Substitutions in a minibinder against a Paenibacillus leucine-rich repeat protein

The target was a leucine-rich repeat domain-containing protein from Paenibacillus, possibly a single domain of it.

Target sequence: MESLLISDNQIRSLEPLKNLRNLTSLLASRNQVSDLSPLQKTNLEWIIMDHNRIQDLTPLKNHPTLQYLYLQNNLIQDIAVLETMPHLTEVYLGNNPLNEHAEQVVKNLEKNGVIVSLEINEADESK

Starting binder sequence: MERVTEEDKQRVLDRAVELLEEHPGASPEARQEVADLARQAYEQAPTLSRFELRVVIRIMRRILERSQ

Modelled complex:
């Protein structure tokens, strides 16, 4: 189990991470990442990427190991893919421009025991 | 931006020690992983938020819990 802590670094691309099969935790908040496709085949369990430019979550479809997603302050509209993730446990989505279908997705996730936060007080970056 | 103080950095190390003591049955590999993560968080603290340090502590706890 390895962790990579690279927050606040003006990173645009996660391509260097795509073959790191031992990486289970990624803290990369306050970067400029939009493309999650490098993480598609990782064994990540924790992603903390608040304050990035993420819109498209489809690379995470059916992701086999992800449990904890911190994606506050991004550009995410469609979260339907989260329902496909078999081990998802907690997801933090405060301050994203979620679309009209998100409320139903959240209800479905919560019914399956997933903790979903749409508030920003736990990820308050203003302090 | 919330700035991490020297006390916040020390708290990560202290919490790692406490967690190791709380999980005496954890495997040697899990114990090493927690020590490595604590050291990395201590060294990278200027680029982390206090919120992220709390998440690091949660990760350390999960590593130890799984190995018991």
């Amino acid at each position: 189990m390895e962790s990579l802590l690279i927050s606040d670094n003006q990173i645009r691309s996660l391509e260097p991470l795509k073959n790191l099969r031992n990486l289970t935790s990624l803290l990369a908040s306050r970067n400029q990442v939009s493309d999650l496709s490098p993480l598609q085949k990782t064994n990540l369990e924790w992603i903390i990427m608040d304050h990035n430019r993420i819109q498209d979550l489809t690379p995470l479809k059916n992701h086999p190991t992800l449990q904890y997603l911190y994606l506050q302050n991004n550009l995410i509209q469609d979260i339907a893919v989260l329902e496909t993730m078999p081990h998802l446990t907690e997801v933090y989505l405060g301050n994203n421009p979620l679309n009209e279908h998100a409320e139903q997705v959240v209800k479905n996730l919560e019914k399956n025991g997933v903790i979903v936060s749409l508030e920003i007080n736990e990820a308050d970056e203003s302090k | 931006m919330e700035r991490v103080t020297e006390e916040d950095k020390q708290r990560v190390l202290d919490r790692a020690v406490e967690l190791l003591e709380e999980h005496p049955g954890a495997s040697p590999e899990a114990r090493q992983e927690v020590a490595d993560l604590a050291r990395q968080a201590y060294e990278q603290a200027p680029t982390l938020s206090r919120f992220e340090l709390r998440v690091v502590i949660r990760i350390m706890r999960r590593i130890l819990e799984r190995s018991q």

Every structure and outcome here was predicted by computer, and none was checked by experiment.

We began with Thr47→Leu/Arg66→Tyr in the binder, which gave no real change in predicted binding from the parent, the best design so far. Leu47 kept the backbone hydrogen bond to the target's Arg30 and added packing on its Asp8. Tyr66 traded a salt bridge with the target's Glu45 for a hydrogen bond to its Gln67, and the binder's Arg62 gained one to the target's Tyr68. New contacts did not add up to a better design, and the parent stayed.

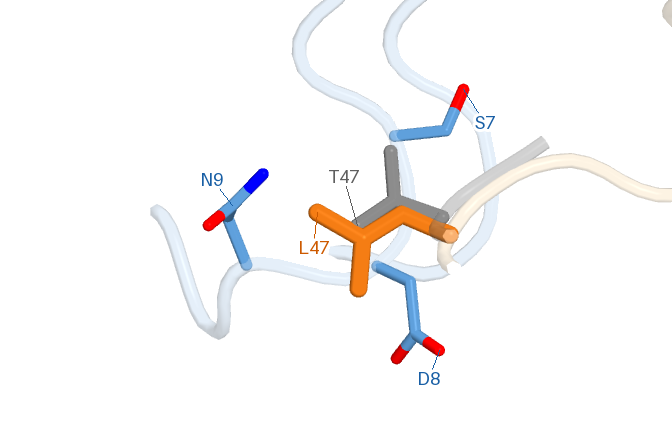
Thr47→Leu near the target's Ser7, Asp8 and Asn9, with the old side chain gray, the new one orange and target residues blue. Only one of the repeated predictions is pictured each time, with dashes for its possible hydrogen bonds; only those that persist from model to model count as bonds in the text.

In round two, incorporating Met1→His was predicted to leave affinity about the same. The binder's first residue had only grazed the target's Glu125 and Ser126, whereas histidine rested on its Arg30. A contact made by a chain end may be too mobile to be worth much, and we kept methionine.

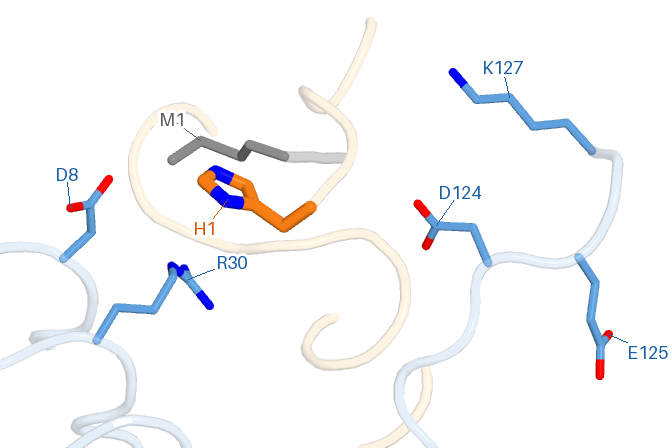
Met1→His with the target's Asp8, Arg30 and Glu125.

For the Tyr42→Leu/Val55→Thr variant, computed affinity fell sharply. Position 42, in the binder's second helix, had no lasting target contact with either residue. Val55, in the third helix, had packed on the target's Trp46, Ile48 and Tyr70, and threonine lost Tyr70. Threonine is shaped much like valine but swaps a methyl for a hydroxyl, probably a poor match for this hydrophobic patch. Losing Tyr42 could also have disturbed the binder's fold, so the blame could not be assigned. Both were discarded.

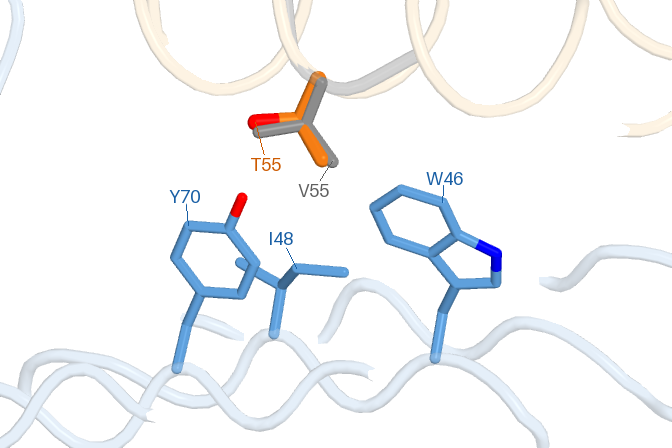
Val55→Thr against the target's Trp46, Ile48 and Tyr70.

Round four, Phe51→Tyr, came out level with the parent in the predictions. This third-helix ring still lay on the target's Tyr70 and Glu122 and now reached its Asn121, while the binder's Arg66 picked up the target's Met1. There seemed to be room for a hydroxyl but no reward for it, so phenylalanine remained.

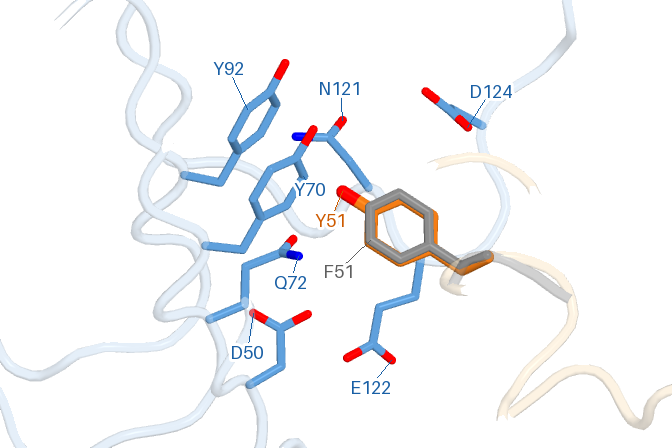
Phe51→Tyr beside the target's Tyr70, Asn121 and Glu122.

Introducing Glu52→Pro next door was predicted to reduce affinity severely. The glutamate had hydrogen-bonded to the target's Ser7 and Ser29, packed on its Leu27 and formed a salt bridge with its Arg30. With proline, the binder could not be placed reliably at all. Proline offers none of that polar chemistry and can also distort a helix, and either might have mattered. It was dropped.

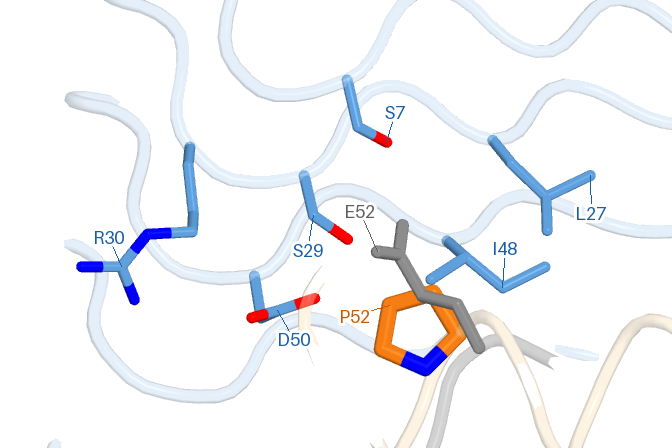
Glu52→Pro among the target's Ser7, Leu27, Ser29 and Arg30.

With Glu33→Arg, in round six, predicted affinity rose. In the second helix, Glu33 had packed on the target's Met1 and hydrogen-bonded to its backbone. Arginine instead lay against the target's Glu2, formed a salt bridge with it and hydrogen-bonded to its Thr24. Elsewhere, the binder's Arg62 gained a hydrogen bond to the target's Tyr68, and its Gln40 lost one to the backbone of the target's Leu5. A long, positive hydrogen-bond donor plausibly suited this acidic, polar corner better than another acid. This became the parent.

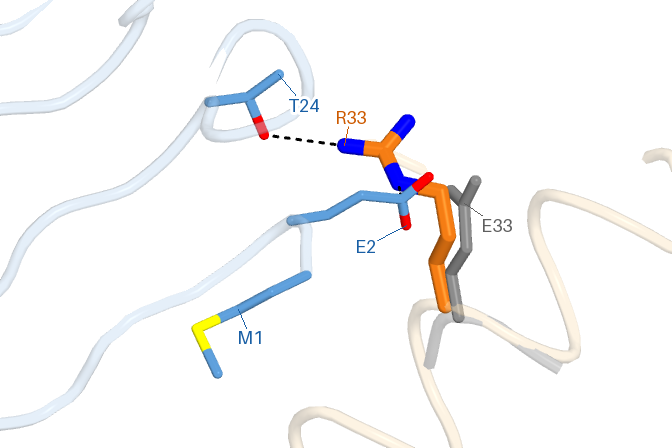
Glu33→Arg by the target's Met1, Glu2 and Thr24.

Glu52→Thr was a large predicted regression from that new parent. Again no trustworthy binding position emerged. Threonine is less disruptive to a helix than proline, so the shared result pointed to the loss of glutamate itself. A short, neutral side chain presumably could not span the target's Ser7, Ser29 and Arg30. We kept Glu52.

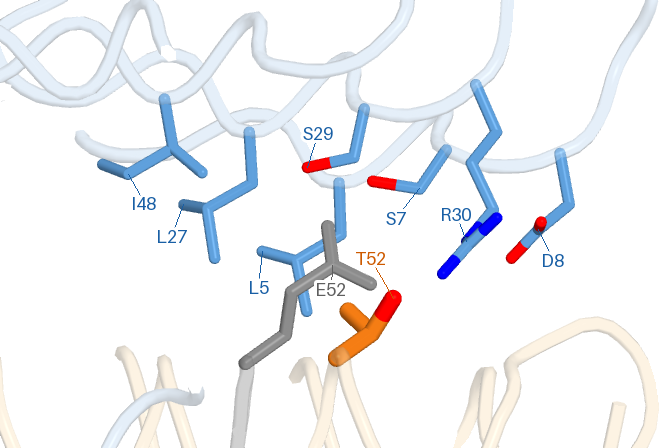
Glu52→Thr facing the target's Ser7, Ser29 and Arg30.

Incorporating Arg50→Ile/Phe51→Lys in round eight made little difference to computed affinity. The binder's position 50 did not steadily engage the target either way. Phe51 had been packing on the target's Tyr70 and Asn121; lysine kept Tyr70, touched Asp124 and formed a salt bridge with Asp50. Its hydrocarbon stem and charged tip may have made up for the ring, but the pair was not adopted.

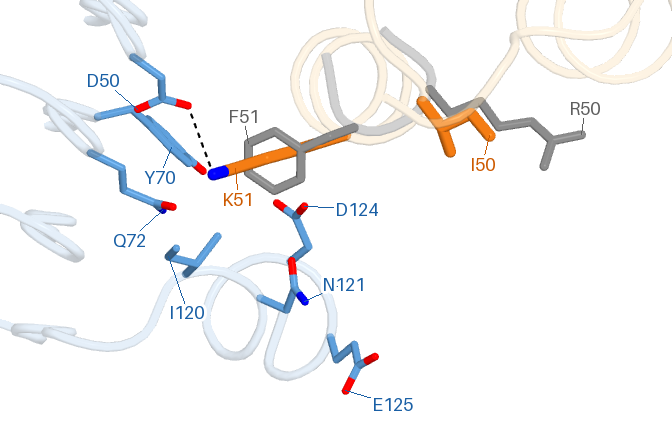
Arg50→Ile/Phe51→Lys with the target's Asp50, Tyr70 and Asp124.

For Phe51→Asn alone, modelled affinity also stayed level. Asparagine left the target's Tyr70 and Asn121, settling on its Glu122 and hydrogen-bonding to the backbone of its Ala123, where the binder's Arg54 now packed too. Aromatic, charged and small polar residues had all been tolerated here, suggesting a site with several equivalent ways to make contact. The parent was unchanged.

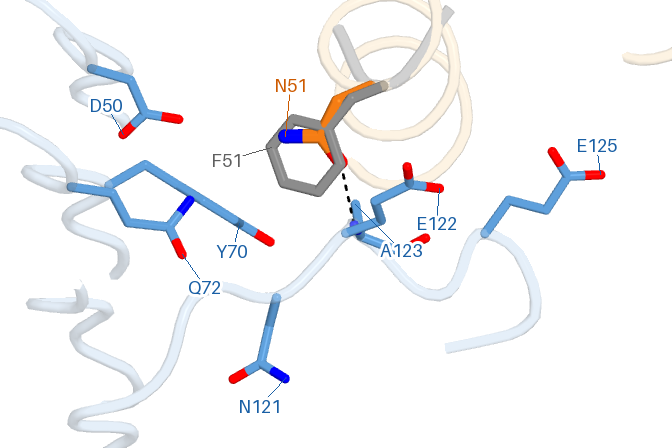
Phe51→Asn near the target's Tyr70, Glu122 and Ala123.

Round ten, Leu48→Phe/Glu52→Lys, was predicted to bind far worse than the parent and gave no dependable pose. Leu48, in the loop before the binder's third helix, had packed on the target's Leu5, and a ring might have crowded that spot. Lysine, meanwhile, put a positive charge where glutamate had paired with the target's Arg30. Since losing Glu52 had already been enough to do such damage, we learned little about Phe48. Neither was kept.

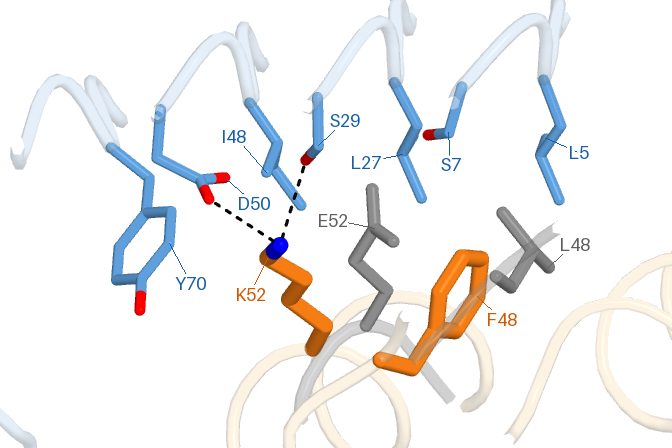
Leu48→Phe/Glu52→Lys with the target's Leu5, Ser7, Leu27 and Ser29.

The substitution Val55→Ile was predicted to boost affinity. Isoleucine touched the same target residues as valine, Trp46, Ile48 and Tyr70, and the design improved even though the binder's Arg62 lost its hydrogen bond to the target's Tyr68. The extra carbon probably filled the hydrophobic patch more snugly, which also fitted the poor showing of the variant with polar threonine. Ile55 joined Arg33 in the parent.

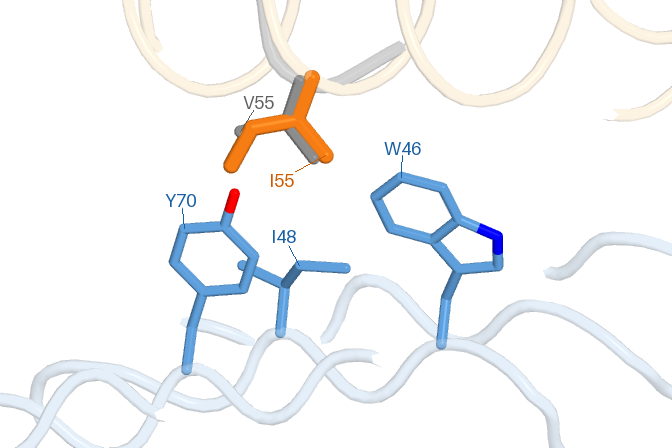
Val55→Ile against the target's Trp46, Ile48 and Tyr70.

For the Leu37→Ala/Phe51→Leu variant, predicted affinity dropped steeply, and the model found no convincing placement. Leu37, in the second helix, had packed on the target's Leu5, and Phe51 on its Tyr70, Asn121 and Glu122. Given how forgiving position 51 had been, the likelier cause was shrinking Leu37, which could have left a gap at the interface or within the binder. Neither substitution was tested alone, and both were set aside.

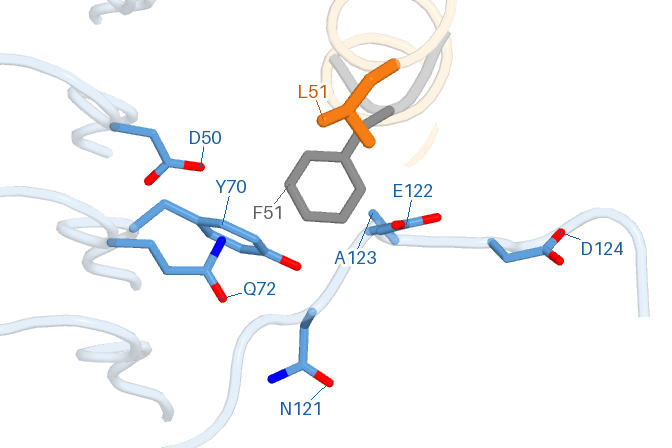
Phe51→Leu beside the target's Tyr70, Asn121 and Glu122.

Round thirteen, Arg66→Leu, brought no appreciable change in predicted binding. Near the end of the third helix, the salt bridge with the target's Glu45 disappeared, and leucine found no steady partner. Exposed salt bridges compete with water and often contribute little, as may have been the case here. Arginine stayed.

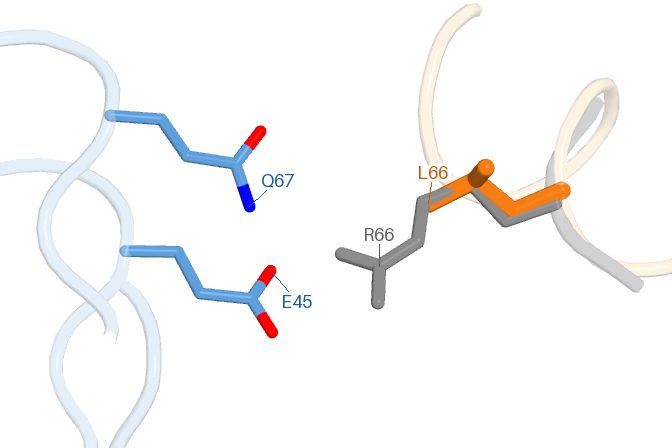
Arg66→Leu near the target's Glu45 and Gln67.

Incorporating Leu48→Ser was predicted to weaken binding greatly. Serine gave up the packing on the target's Leu5 and only brushed its Ser7 and Asp8. The losses spread: the binder's Thr47 lost its backbone hydrogen bond to the target's Arg30, Glu52 lost its salt bridge to that same arginine, and Arg33 let go of the target's Thr24. The leucine therefore seemed to seat the binder so that polar contacts could form, and we retained it.

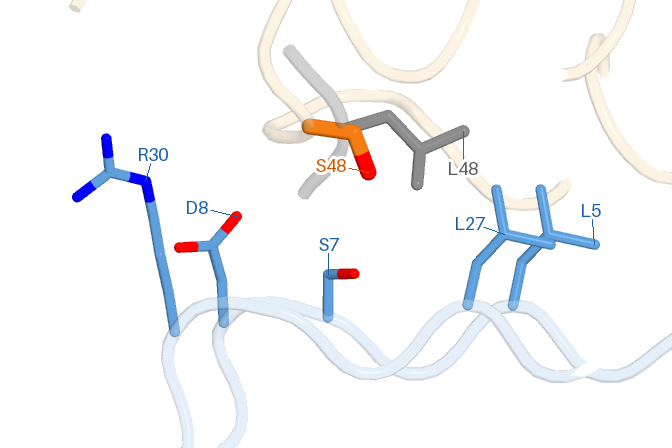
Leu48→Ser with the target's Leu5, Ser7, Asp8 and Arg30.

With Pro46→Ala/Arg58→Lys, in round fifteen, computed affinity went up. Position 46, at the end of the second helix, had no persistent target contact before or after. Lys58, in the third helix, did what arginine had done, packing on the target's Trp46, hydrogen-bonding to its Tyr70 and pairing with its Glu90. The binder's Gln40 gained a hydrogen bond to the backbone of the target's Ser3, while its Gln44 left the target's Leu5. These contacts did not clearly explain the gain, and either substitution could have supplied it. Both entered the parent.

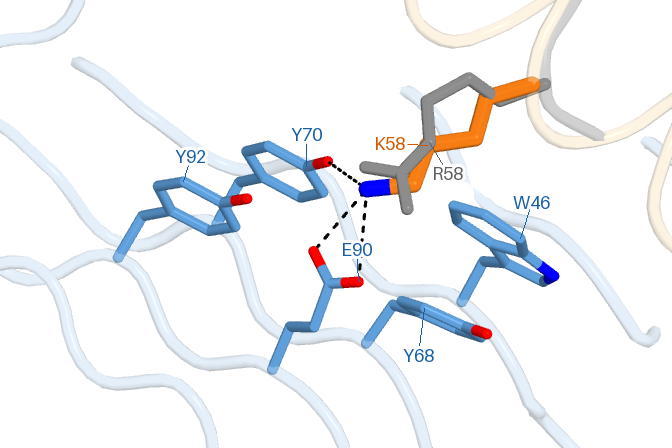
Arg58→Lys among the target's Trp46, Tyr70 and Glu90.

Arg33→Val/Ile59→Phe was a major step back from that parent in the predictions. Valine lost the hydrogen bond to the target's Thr24 and merely rested on its Met1. In the third helix, Phe59 kept isoleucine's contact with the target's Trp46 and extended to its Ser25. Giving up the helpful arginine probably cost something, and the ring may have been too bulky, but the two effects could not be separated. The pair was rejected.

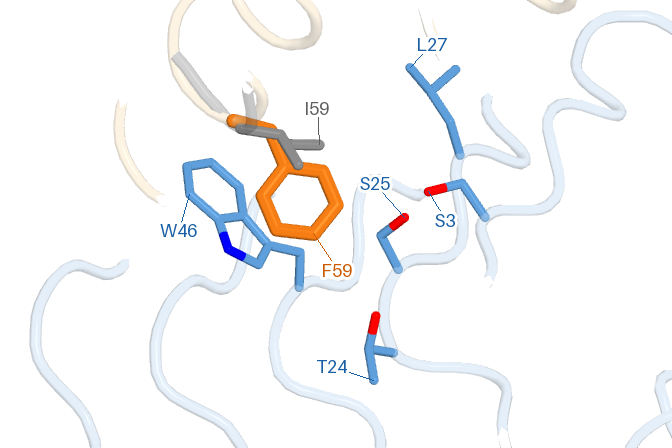
Ile59→Phe by the target's Ser25 and Trp46.

Introducing Arg66→Glu was not predicted to alter affinity noticeably. This replaced the salt bridge to the target's Glu45 with two negative charges close together. That even a charge reversal was tolerated strengthened the inference that this pairing mattered little. The parent stood.

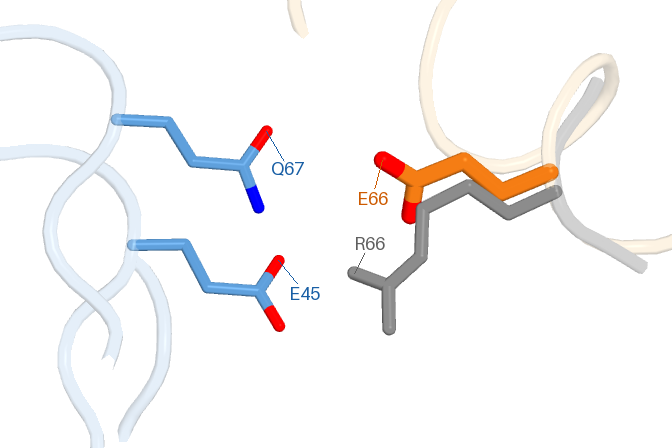
Arg66→Glu near the target's Glu45 and Gln67.

For Met1→His, now on the current parent, modelled affinity stayed level. This time the binder's methionine had been lying on the target's Arg30, and histidine made no stable contact. Gaining that contact in round two and losing it here were equally uneventful, so methionine was left in place.

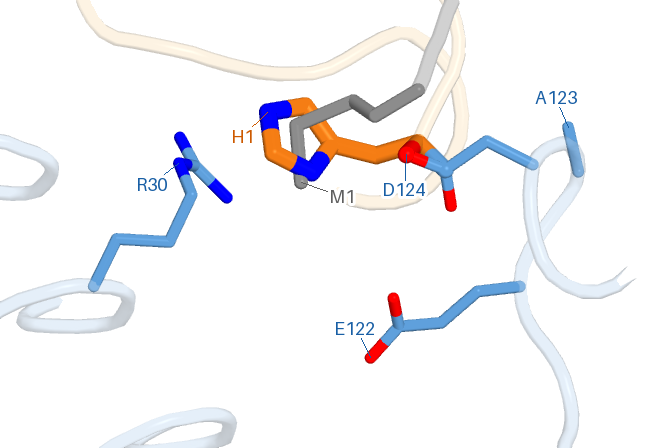
Met1→His with the target's Arg30, Glu122 and Asp124.

Round nineteen, Met1→His/Thr47→Asn, likewise matched the parent in predicted binding. His1 again lacked methionine's contact with the target's Arg30, while Asn47 preserved the backbone hydrogen bond to it, as leucine had. A bond made by the backbone can survive quite different side chains. The binder's Gln40 and Gln44 regained their contacts with the target's Leu5 without evident benefit, and the pair was not carried forward.

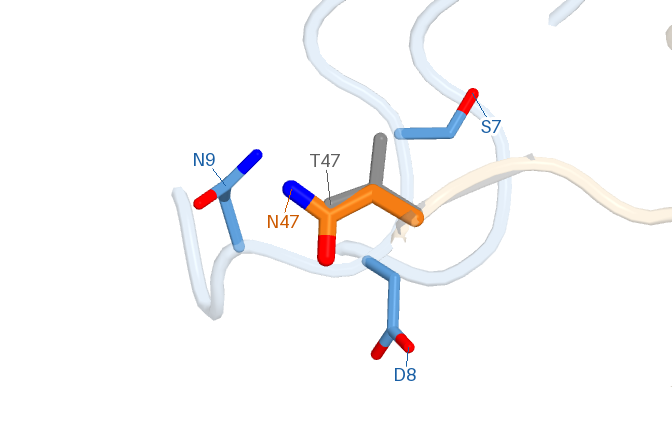
Thr47→Asn near the target's Ser7, Asp8 and Asn9.

The best design overall thus came from round fifteen and carried Glu33→Arg/Pro46→Ala/Val55→Ile/Arg58→Lys. It was predicted to bind far better than the starting design, with a confidently modelled interface.

Final binder sequence: MERVTEEDKQRVLDRAVELLEEHPGASPEARQRVADLARQAYEQAATLSRFELRIVIKIMRRILERSQ

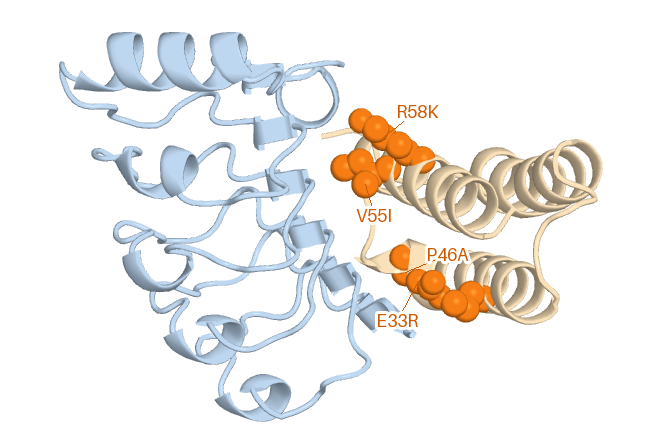
The whole final complex, with the target pale blue, the binder pale orange and side chains that differ from the start as orange spheres.

So what did this target want? The predictions favored glutamate at binder position 52, reaching the target's Ser7, Ser29 and Arg30, and leucine at 48, resting on its Leu5. They favored isoleucine over valine at 55, against the target's Trp46, Ile48 and Tyr70, and arginine at 33, by its Thr24. Lysine at 58, lying on the target's Trp46 and paired with its Glu90, did well together with alanine at 46. Leu37 and Ile59 looked worth keeping, although each was only changed as part of a pair.

The predictions argued against replacing Glu52 or making position 48 small and polar and, less certainly, against a polar residue at 55, a small one at 37 or a bulky ring at 59. Binder positions 1, 47, 66 and, in most variants, 51 accepted different chemistry without gain. Overall, they favored snug hydrophobic packing and a few well-placed charges over extra contacts around the edge.